Engineer: The target is a bacterial HAD-superfamily hydrolase, subfamily IA, variant 3: MKLVERPKAVFWDIDGTLITTEGLHFEVIRDWCAGHGYLLTEEANIELLGKTMPEKWAILQPRLPAGLTEDAFRADCACAYMAGLRADMMRPGPVAAVKRLHTLGVLQAAVSNGEAPVIEANLRVLGLWELMAFTVCGNDVACGKPAPDPYQEAARRAGLAPHECMAVEDSIVGVTSAVTGGLVTLAWPEADAGAPVELPGATLTLRDDADFPWAAFEA

The starting nanobody, numbered sequentially along its chain, is: QVQLQESGGGLVQAGESLRLSCAASGGTSSGDLMGWFRQAPGKEREFVASITLRRGYPYAMDFVKGRFTISRDNSKNTLYLQMNSLKPEDTAVYYCAARNGDKFDTDEEAFQYWGQGTQVTVSS

A model of the two together, with the target as the first chain:
Amino acid sequence: MKLVERPKAVFWDIDGTLITTEGLHFEVIRDWCAGHGYLLTEEANIELLGKTMPEKWAILQPRLPAGLTEDAFRADCACAYMAGLRADMMRPGPVAAVKRLHTLGVLQAAVSNGEAPVIEANLRVLGLWELMAFTVCGNDVACGKPAPDPYQEAARRAGLAPHECMAVEDSIVGVTSAVTGGLVTLAWPEADAGAPVELPGATLTLRDDADFPWAAFEA
Amino acid sequence: QVQLQESGGGLVQAGESLRLSCAASGGTSSGDLMGWFRQAPGKEREFVASITLRRGYPYAMDFVKGRFTISRDNSKNTLYLQMNSLKPEDTAVYYCAARNGDKFDTDEEAFQYWGQGTQVTVSS
Repeated sequence: MKLVERPKAVFWDIDGTLITTEGLHFEVIRDWCAGHGYLLTEEANIELLGKTMPEKWAILQPRLPAGLTEDAFRADCACAYMAGLRADMMRPGPVAAVKRLHTLGVLQAAVSNGEAPVIEANLRVLGLWELMAFTVCGNDVACGKPAPDPYQEAARRAGLAPHECMAVEDSIVGVTSAVTGGLVTLAWPEADAGAPVELPGATLTLRDDADFPWAAFEA
Repeated sequence: QVQLQESGGGLVQAGESLRLSCAASGGTSSGDLMGWFRQAPGKEREFVASITLRRGYPYAMDFVKGRFTISRDNSKNTLYLQMNSLKPEDTAVYYCAARNGDKFDTDEEAFQYWGQGTQVTVSS
């Protein structure tokens, strides 16, 4: 509701925000682990959520046979993810918002803990690659989300102060990153049956796509 | 090595238009990001606008948004800045700049190649 000033840039989280990918990420890592003799359960996967691939490897490595490498893990999982990626995984509301903001001339970028090729594949399957000025990926910063580094780097590249930028996020990890970074933070969680999603620190939390603060961009 | 040559500067009245050109030469895929900076007397050089080669993504800072338009003719390897509704505060030396790689940035230290600059003077 209350954005005091028009944001000069909007920075988008990808996984969970623009595209529903948690199931595919789990399947890819689970299948890779199973091929190497380790059964990754949904409960154990909770430990991996929101982490970079090197961080996931550090957690998984002690549970896997000796001789496997982080490079193989990352390459194999990226390949399998891209092979399984589908356009029908998009979140229509957020994707439509990116397209509309583009017609209004708003600078946009994607900010993700993910790997650069996976980020590109996500944006291409959504038809958004050409609408993003740049991406900030896990390798671009010393510390990924929830550290403020990814959003602060995005603001720096745009030549803007963090408070002039809006982040759009779906998760506690991402909201913490953006808020700590000093950005105006819009939380746009997926609908969750029977359980409220608490995203403390967000400037605004959307429960309905129609509540996107268009008035701040169209004045 | 990429070489950049600006042209099109001059003296104009407030409210008038001017078109700057920057011819790039000396590289095969250099200048993946190209842009314009300006430096007014006694001020630091500041980013004005940029465009990427492969995505063709234009970006301009708010202080010129709606007045300046950046474009690129890849067949001629030439960058343009169309400057409309010029104001006396737009008076500056305008520099063309480029970098290898498509990584977007507005910091002048991210740009590897620079032209000599062209003077734009806007009288009231």

Analyst: All structures and effects on binding here are computed by a structure prediction model, not measured.

Engineer: What does G56N do? Gly56, in the binder's CDR2, has no steady target contact.

Analyst: It is predicted to stabilize the complex, so this variant becomes the parent. Asn56 makes no steady contact either, and neighbouring Arg55 loses a hydrogen bond to the backbone of target Ala133. The contacts don't explain the gain.

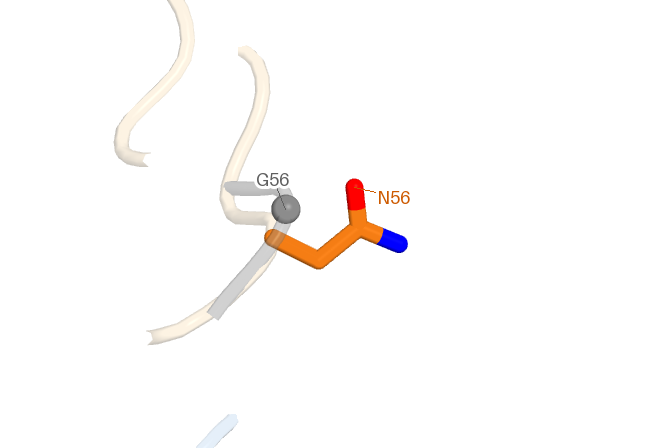
G56N, with no target residue near enough to draw; close-ups show old side chains in gray, new ones in orange and target residues in blue. Throughout, dashed lines are the polar contacts of just the one model drawn; a bond that most other predictions lack is treated as absent in the text.

Engineer: How about D32G with K103R? Asp32 in CDR1 has no lasting contact, while Lys103 in CDR3 lies against the target's like-charged Arg157.

Analyst: Predicted stability is about the same, and the parent stays. Arg103 forms a salt bridge with target Glu153 but sits near both Arg156 and Arg157, so attraction and repulsion may cancel. Binder Asp105 gains contact with Arg157, and Gly32 engages nothing.

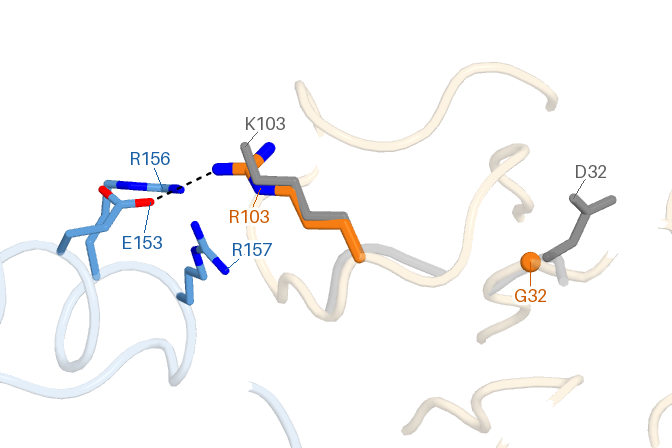
K103R and D32G, with target Glu153, Arg156 and Arg157.

Engineer: And Y57A with F104S? Tyr57 in CDR2 rests on target Leu107, Leu131, Met132 and Ala133, and Phe104 in CDR3 on target Phe134 and Arg157.

Analyst: The pair is predicted to destabilize the complex greatly, leaving no reliable pose. Removing both rings probably strips away much of the nonpolar packing, though their shares can't be separated.

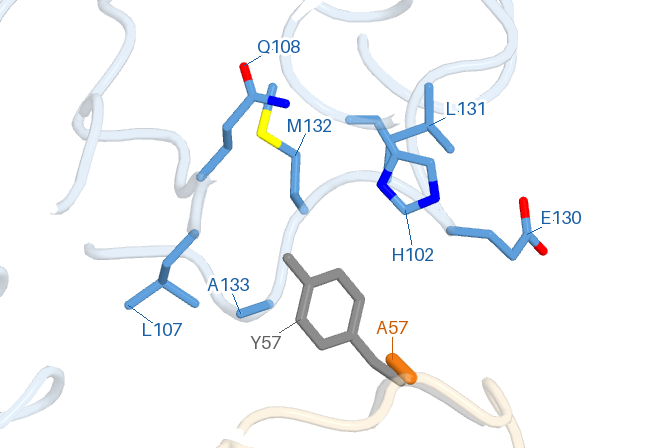
Y57A overlaid on the parent's pose, with target Leu107, Leu131, Met132 and Ala133.

Engineer: What about R54S in CDR2 and A110Y in CDR3? Neither original residue consistently touches the target.

Analyst: Together they are predicted to stabilize the complex, and both go into the parent. Neither new residue makes steady contact, although binder Asp105 now leans on target Arg157. That is too little to explain the gain or credit either change.

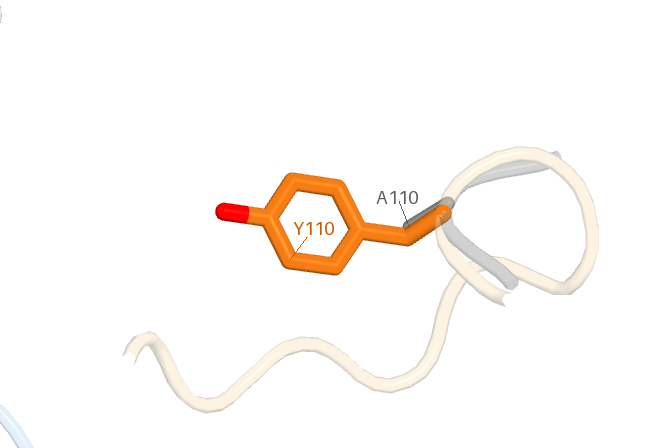
A110Y, with no target residue close enough to show.

Engineer: Suppose we combine Y59H and F104P. Tyr59 in CDR2 touches target Leu107, and Phe104 covers target Ala133, Phe134 and Arg157.

Analyst: That is predicted to destabilize the complex severely, and the binder has no dependable placement. Histidine is smaller and more polar than tyrosine, while proline removes an aromatic ring and constrains the loop. Either could be responsible.

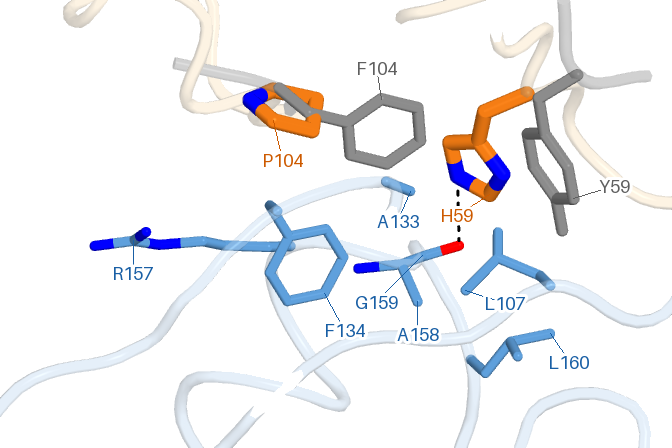
F104P and Y59H, with target Leu107, Ala133, Phe134 and Arg157.

Engineer: What happens with Y57R and T106G? Besides its packing, Tyr57 now hydrogen-bonds to the backbone of target Gln108. Thr106 in CDR3 touches target Ala158 and hydrogen-bonds to the backbone of Arg157 and Gly159, partly through its own backbone.

Analyst: They are predicted to destabilize the complex sharply, with no trustworthy pose. Arginine brings charge to a largely nonpolar patch, and glycine loses threonine's hydroxyl and may loosen the loop.

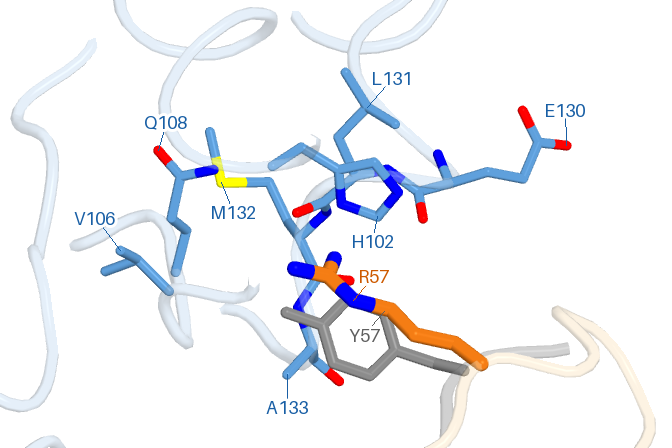
Y57R superimposed on the parent's pose, with target Gln108, Leu131, Met132 and Ala133.

Engineer: And R55F with Y59F? Arg55 in CDR2 lies along target Trp129 and Ala133 and hydrogen-bonds to the backbone of Met132. Tyr59 meets target Leu107.

Analyst: This variant is predicted to destabilize the complex heavily, and its placement is uncertain. Phenylalanine can't supply arginine's hydrogen bond. It also lacks the Tyr59 hydroxyl, the likely donor to the backbone of target Ala158 in the starting design, so polar groups may matter at either site.

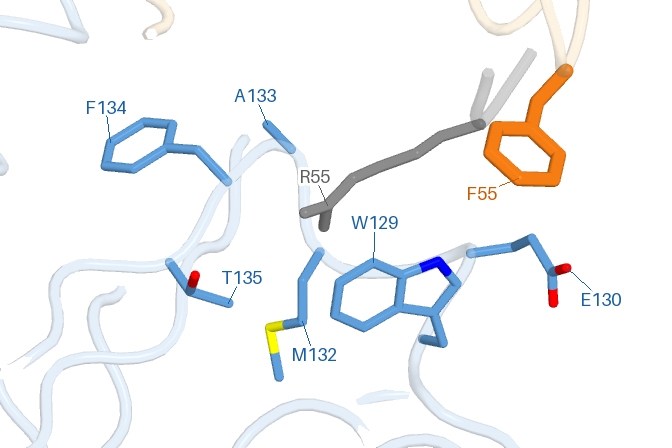
R55F placed on the parent's pose, with target Trp129, Met132 and Ala133.

Engineer: What of Y57M with T106P? Tyr57 sits on the target's patch around Leu131, and Thr106 holds the target backbone at Arg157 and Gly159.

Analyst: Again the changes are predicted to destabilize the complex greatly, and no convincing pose emerges. Methionine is nonpolar but has no ring or hydroxyl. Proline has neither a hydroxyl nor a backbone NH, so it plausibly disrupts the hydrogen bonding.

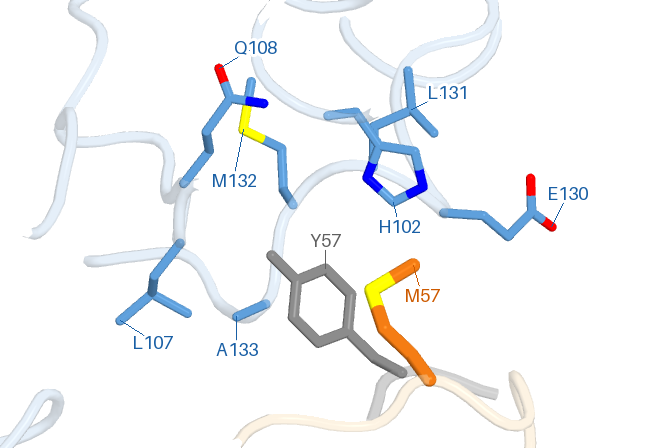
Y57M overlaid on the parent's pose, with target Leu107, Gln108, Leu131 and Met132.

Engineer: How do Y59S and D107L fare? Tyr59 contacts target Leu107, and the binder's Asp107, in CDR3, forms a salt bridge with target Arg156.

Analyst: They are predicted to destabilize the complex badly, leaving the pose unresolved. Serine is probably too short to replace the ring, and leucine can't pair with a charge. Which loss matters more is unclear.

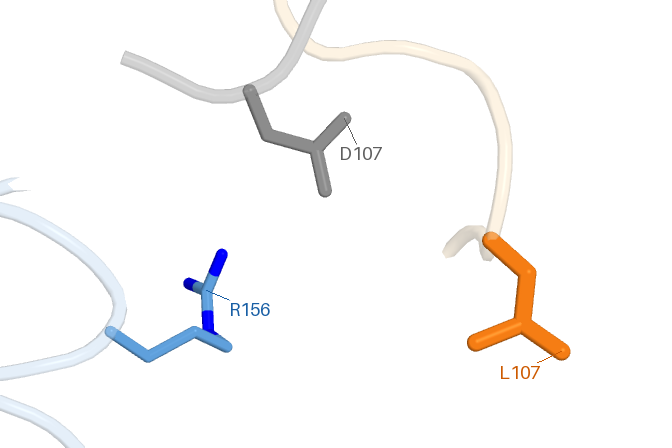
D107L set on the parent's pose, with target Arg156.

Engineer: What if Y59H is paired with T106P? That alters the contact with target Leu107 and the hydrogen bonds to Arg157 and Gly159.

Analyst: This too is predicted to destabilize the complex strongly, with no credible pose. Packing and hydrogen bonding may both suffer, but neither change appears alone, so the blame stays unassigned.

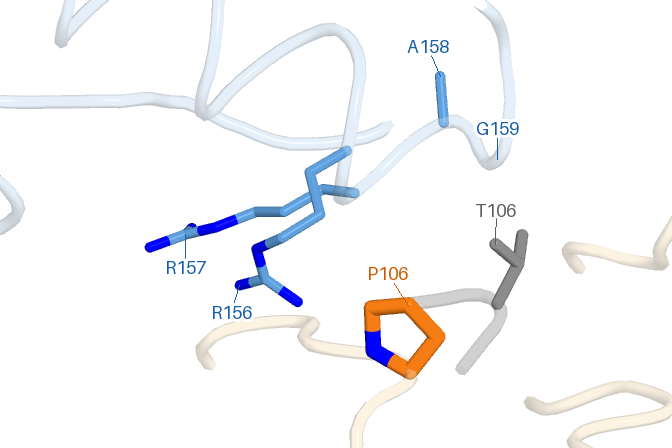
T106P, with target Arg156, Arg157, Ala158 and Gly159.

Engineer: And K103R by itself? Lys103 still lies against target Arg157.

Analyst: It is predicted to leave stability essentially unchanged, so lysine stays. Arg103 again reaches target Glu153 while sitting close to Arg156 and Arg157. A new salt bridge apparently buys little when it also brings positive charges together.

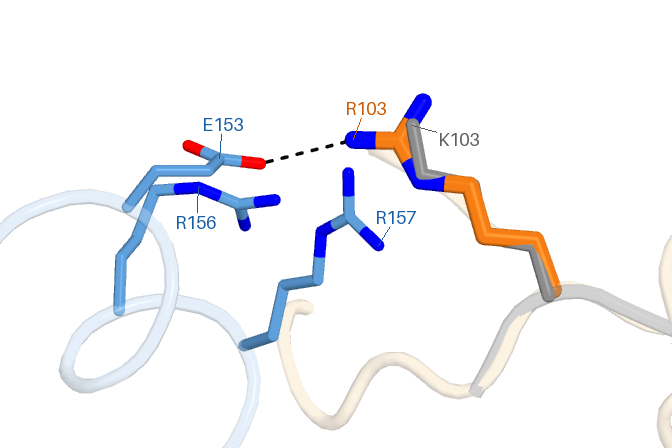
K103R, with target Glu153, Arg156 and Arg157.

Engineer: What about Y57T with D105E? Tyr57 spans the target's nonpolar patch. Asp105 in CDR3 forms a salt bridge with target Arg156 and touches Arg157.

Analyst: The combination is predicted to destabilize the complex greatly. Thr57 only grazes target Glu130, Met132 and Ala133. Glu105 keeps the bridge to Arg156 but loses the Arg157 contact and nears like-charged Glu153, while binder Asp107 loses its own bridge. Lost ring packing is a plausible cause, though the longer acid may contribute.

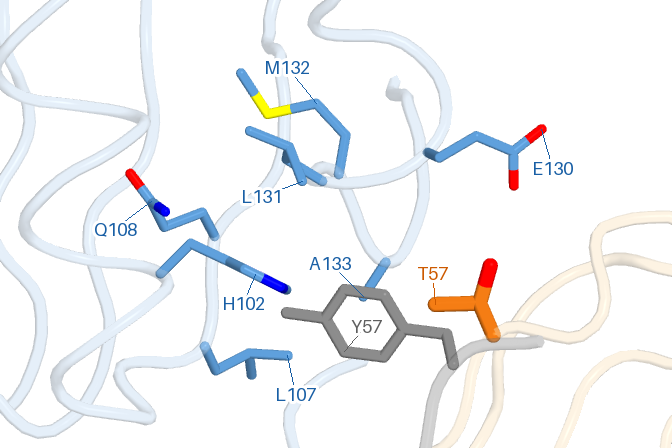
Y57T, with target Leu107, Glu130, Leu131, Met132 and Ala133.

Engineer: And F104Y with T106N? Phe104 nestles against target Ala133, Phe134 and Arg157, and Thr106 bonds to the target backbone nearby.

Analyst: Although chemically modest, they are predicted to destabilize the complex severely, with no settled pose. The extra hydroxyl may not fit at 104, or asparagine may miss threonine's hydrogen-bond geometry.

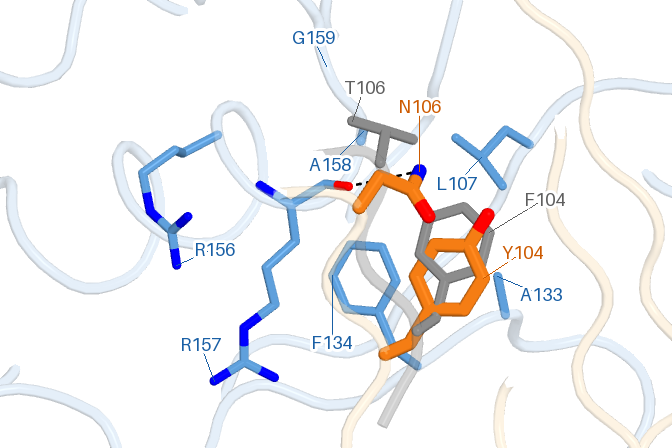
F104Y and T106N, with target Ala133, Phe134, Arg157 and Gly159.

Engineer: How about K103F with T106D? Both original residues meet target Arg157, Lys103 by packing and Thr106 by hydrogen bonding.

Analyst: The pair is predicted to destabilize the complex sharply, and the binder can't be placed reliably. Aspartate might seem suited to nearby arginines, but it can't donate a side-chain hydrogen bond to a backbone carbonyl. A bulky ring at 103 could also interfere.

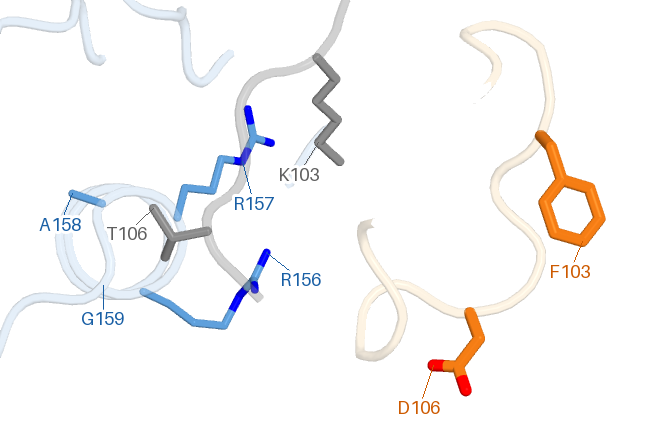
T106D and K103F overlaid on the parent's pose, with target Arg156, Arg157, Ala158 and Gly159.

Engineer: What do Y57D and D105I do? Tyr57 covers target Leu107 and Leu131, and Asp105 pairs with target Arg156.

Analyst: They are predicted to destabilize the complex heavily, with no dependable pose. Charge goes onto a nonpolar surface and a nonpolar group replaces a salt bridge, so both are likely mismatches.

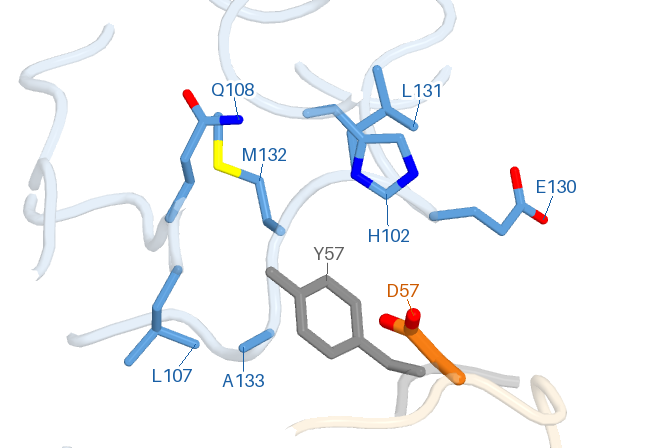
Y57D superimposed on the parent's pose, with target Leu107, Leu131, Met132 and Ala133.

Engineer: And G31I in CDR1 with R99I in CDR3? Neither Gly31 nor Arg99 has a steady target contact.

Analyst: These are predicted to stabilize the complex greatly, and both are kept. Neither isoleucine steadily touches the target. Binder Tyr59 gains packing with target Ala158, Lys103 is no longer near Arg157, and Asp107 loses its bridge to Arg156. The loops may settle differently and ease repulsion, but that is inference, and neither change can be credited alone.

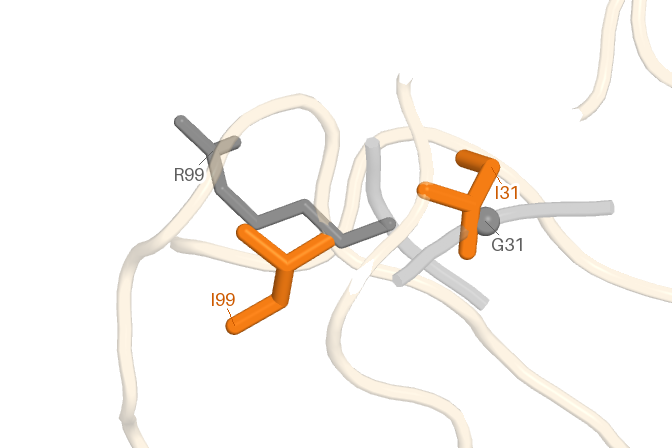
G31I and R99I, with no target residue near enough to draw.

Engineer: Which design is best overall?

Analyst: That last variant, carrying G31I, R54S, G56N, R99I and A110Y. Its complex is predicted to be far more stable than the starting one, with a confidently modelled interface in which Tyr110 now touches target Arg156.

Its sequence is: QVQLQESGGGLVQAGESLRLSCAASGGTSSIDLMGWFRQAPGKEREFVASITLSRNYPYAMDFVKGRFTISRDNSKNTLYLQMNSLKPEDTAVYYCAAINGDKFDTDEEYFQYWGQGTQVTVSS

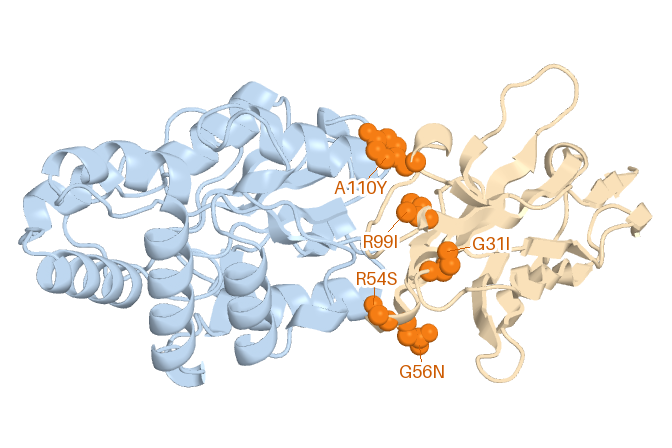
The whole final complex, with the target pale blue, the binder pale orange and side chains that differ from the start as orange spheres.

Engineer: So what does this target want from a binder?

Analyst: The predictions favor aromatic packing combined with hydrogen bonds to the target's backbone. In CDR2, that means Tyr57 on the patch around target Leu131, Tyr59 against Leu107 and Ala158, and Arg55 beside Trp129, bonding to Met132. In CDR3, it means Phe104 against target Phe134 and Arg157, Asp105 pairing with Arg156, and Thr106 bonding to Arg157 and Gly159. Framework Asp62 and Lys65 also engage target Lys8 and Gly105 respectively, but go untested.

The predictions argue against shrinking or charging those rings, or replacing Thr106, though that evidence all comes from paired changes. Arginine at 103 adds nothing, and the Asp107 salt bridge appears dispensable in the final design. Every predicted gain comes from changing loop positions that had no steady target contact, while keeping the central contact residues.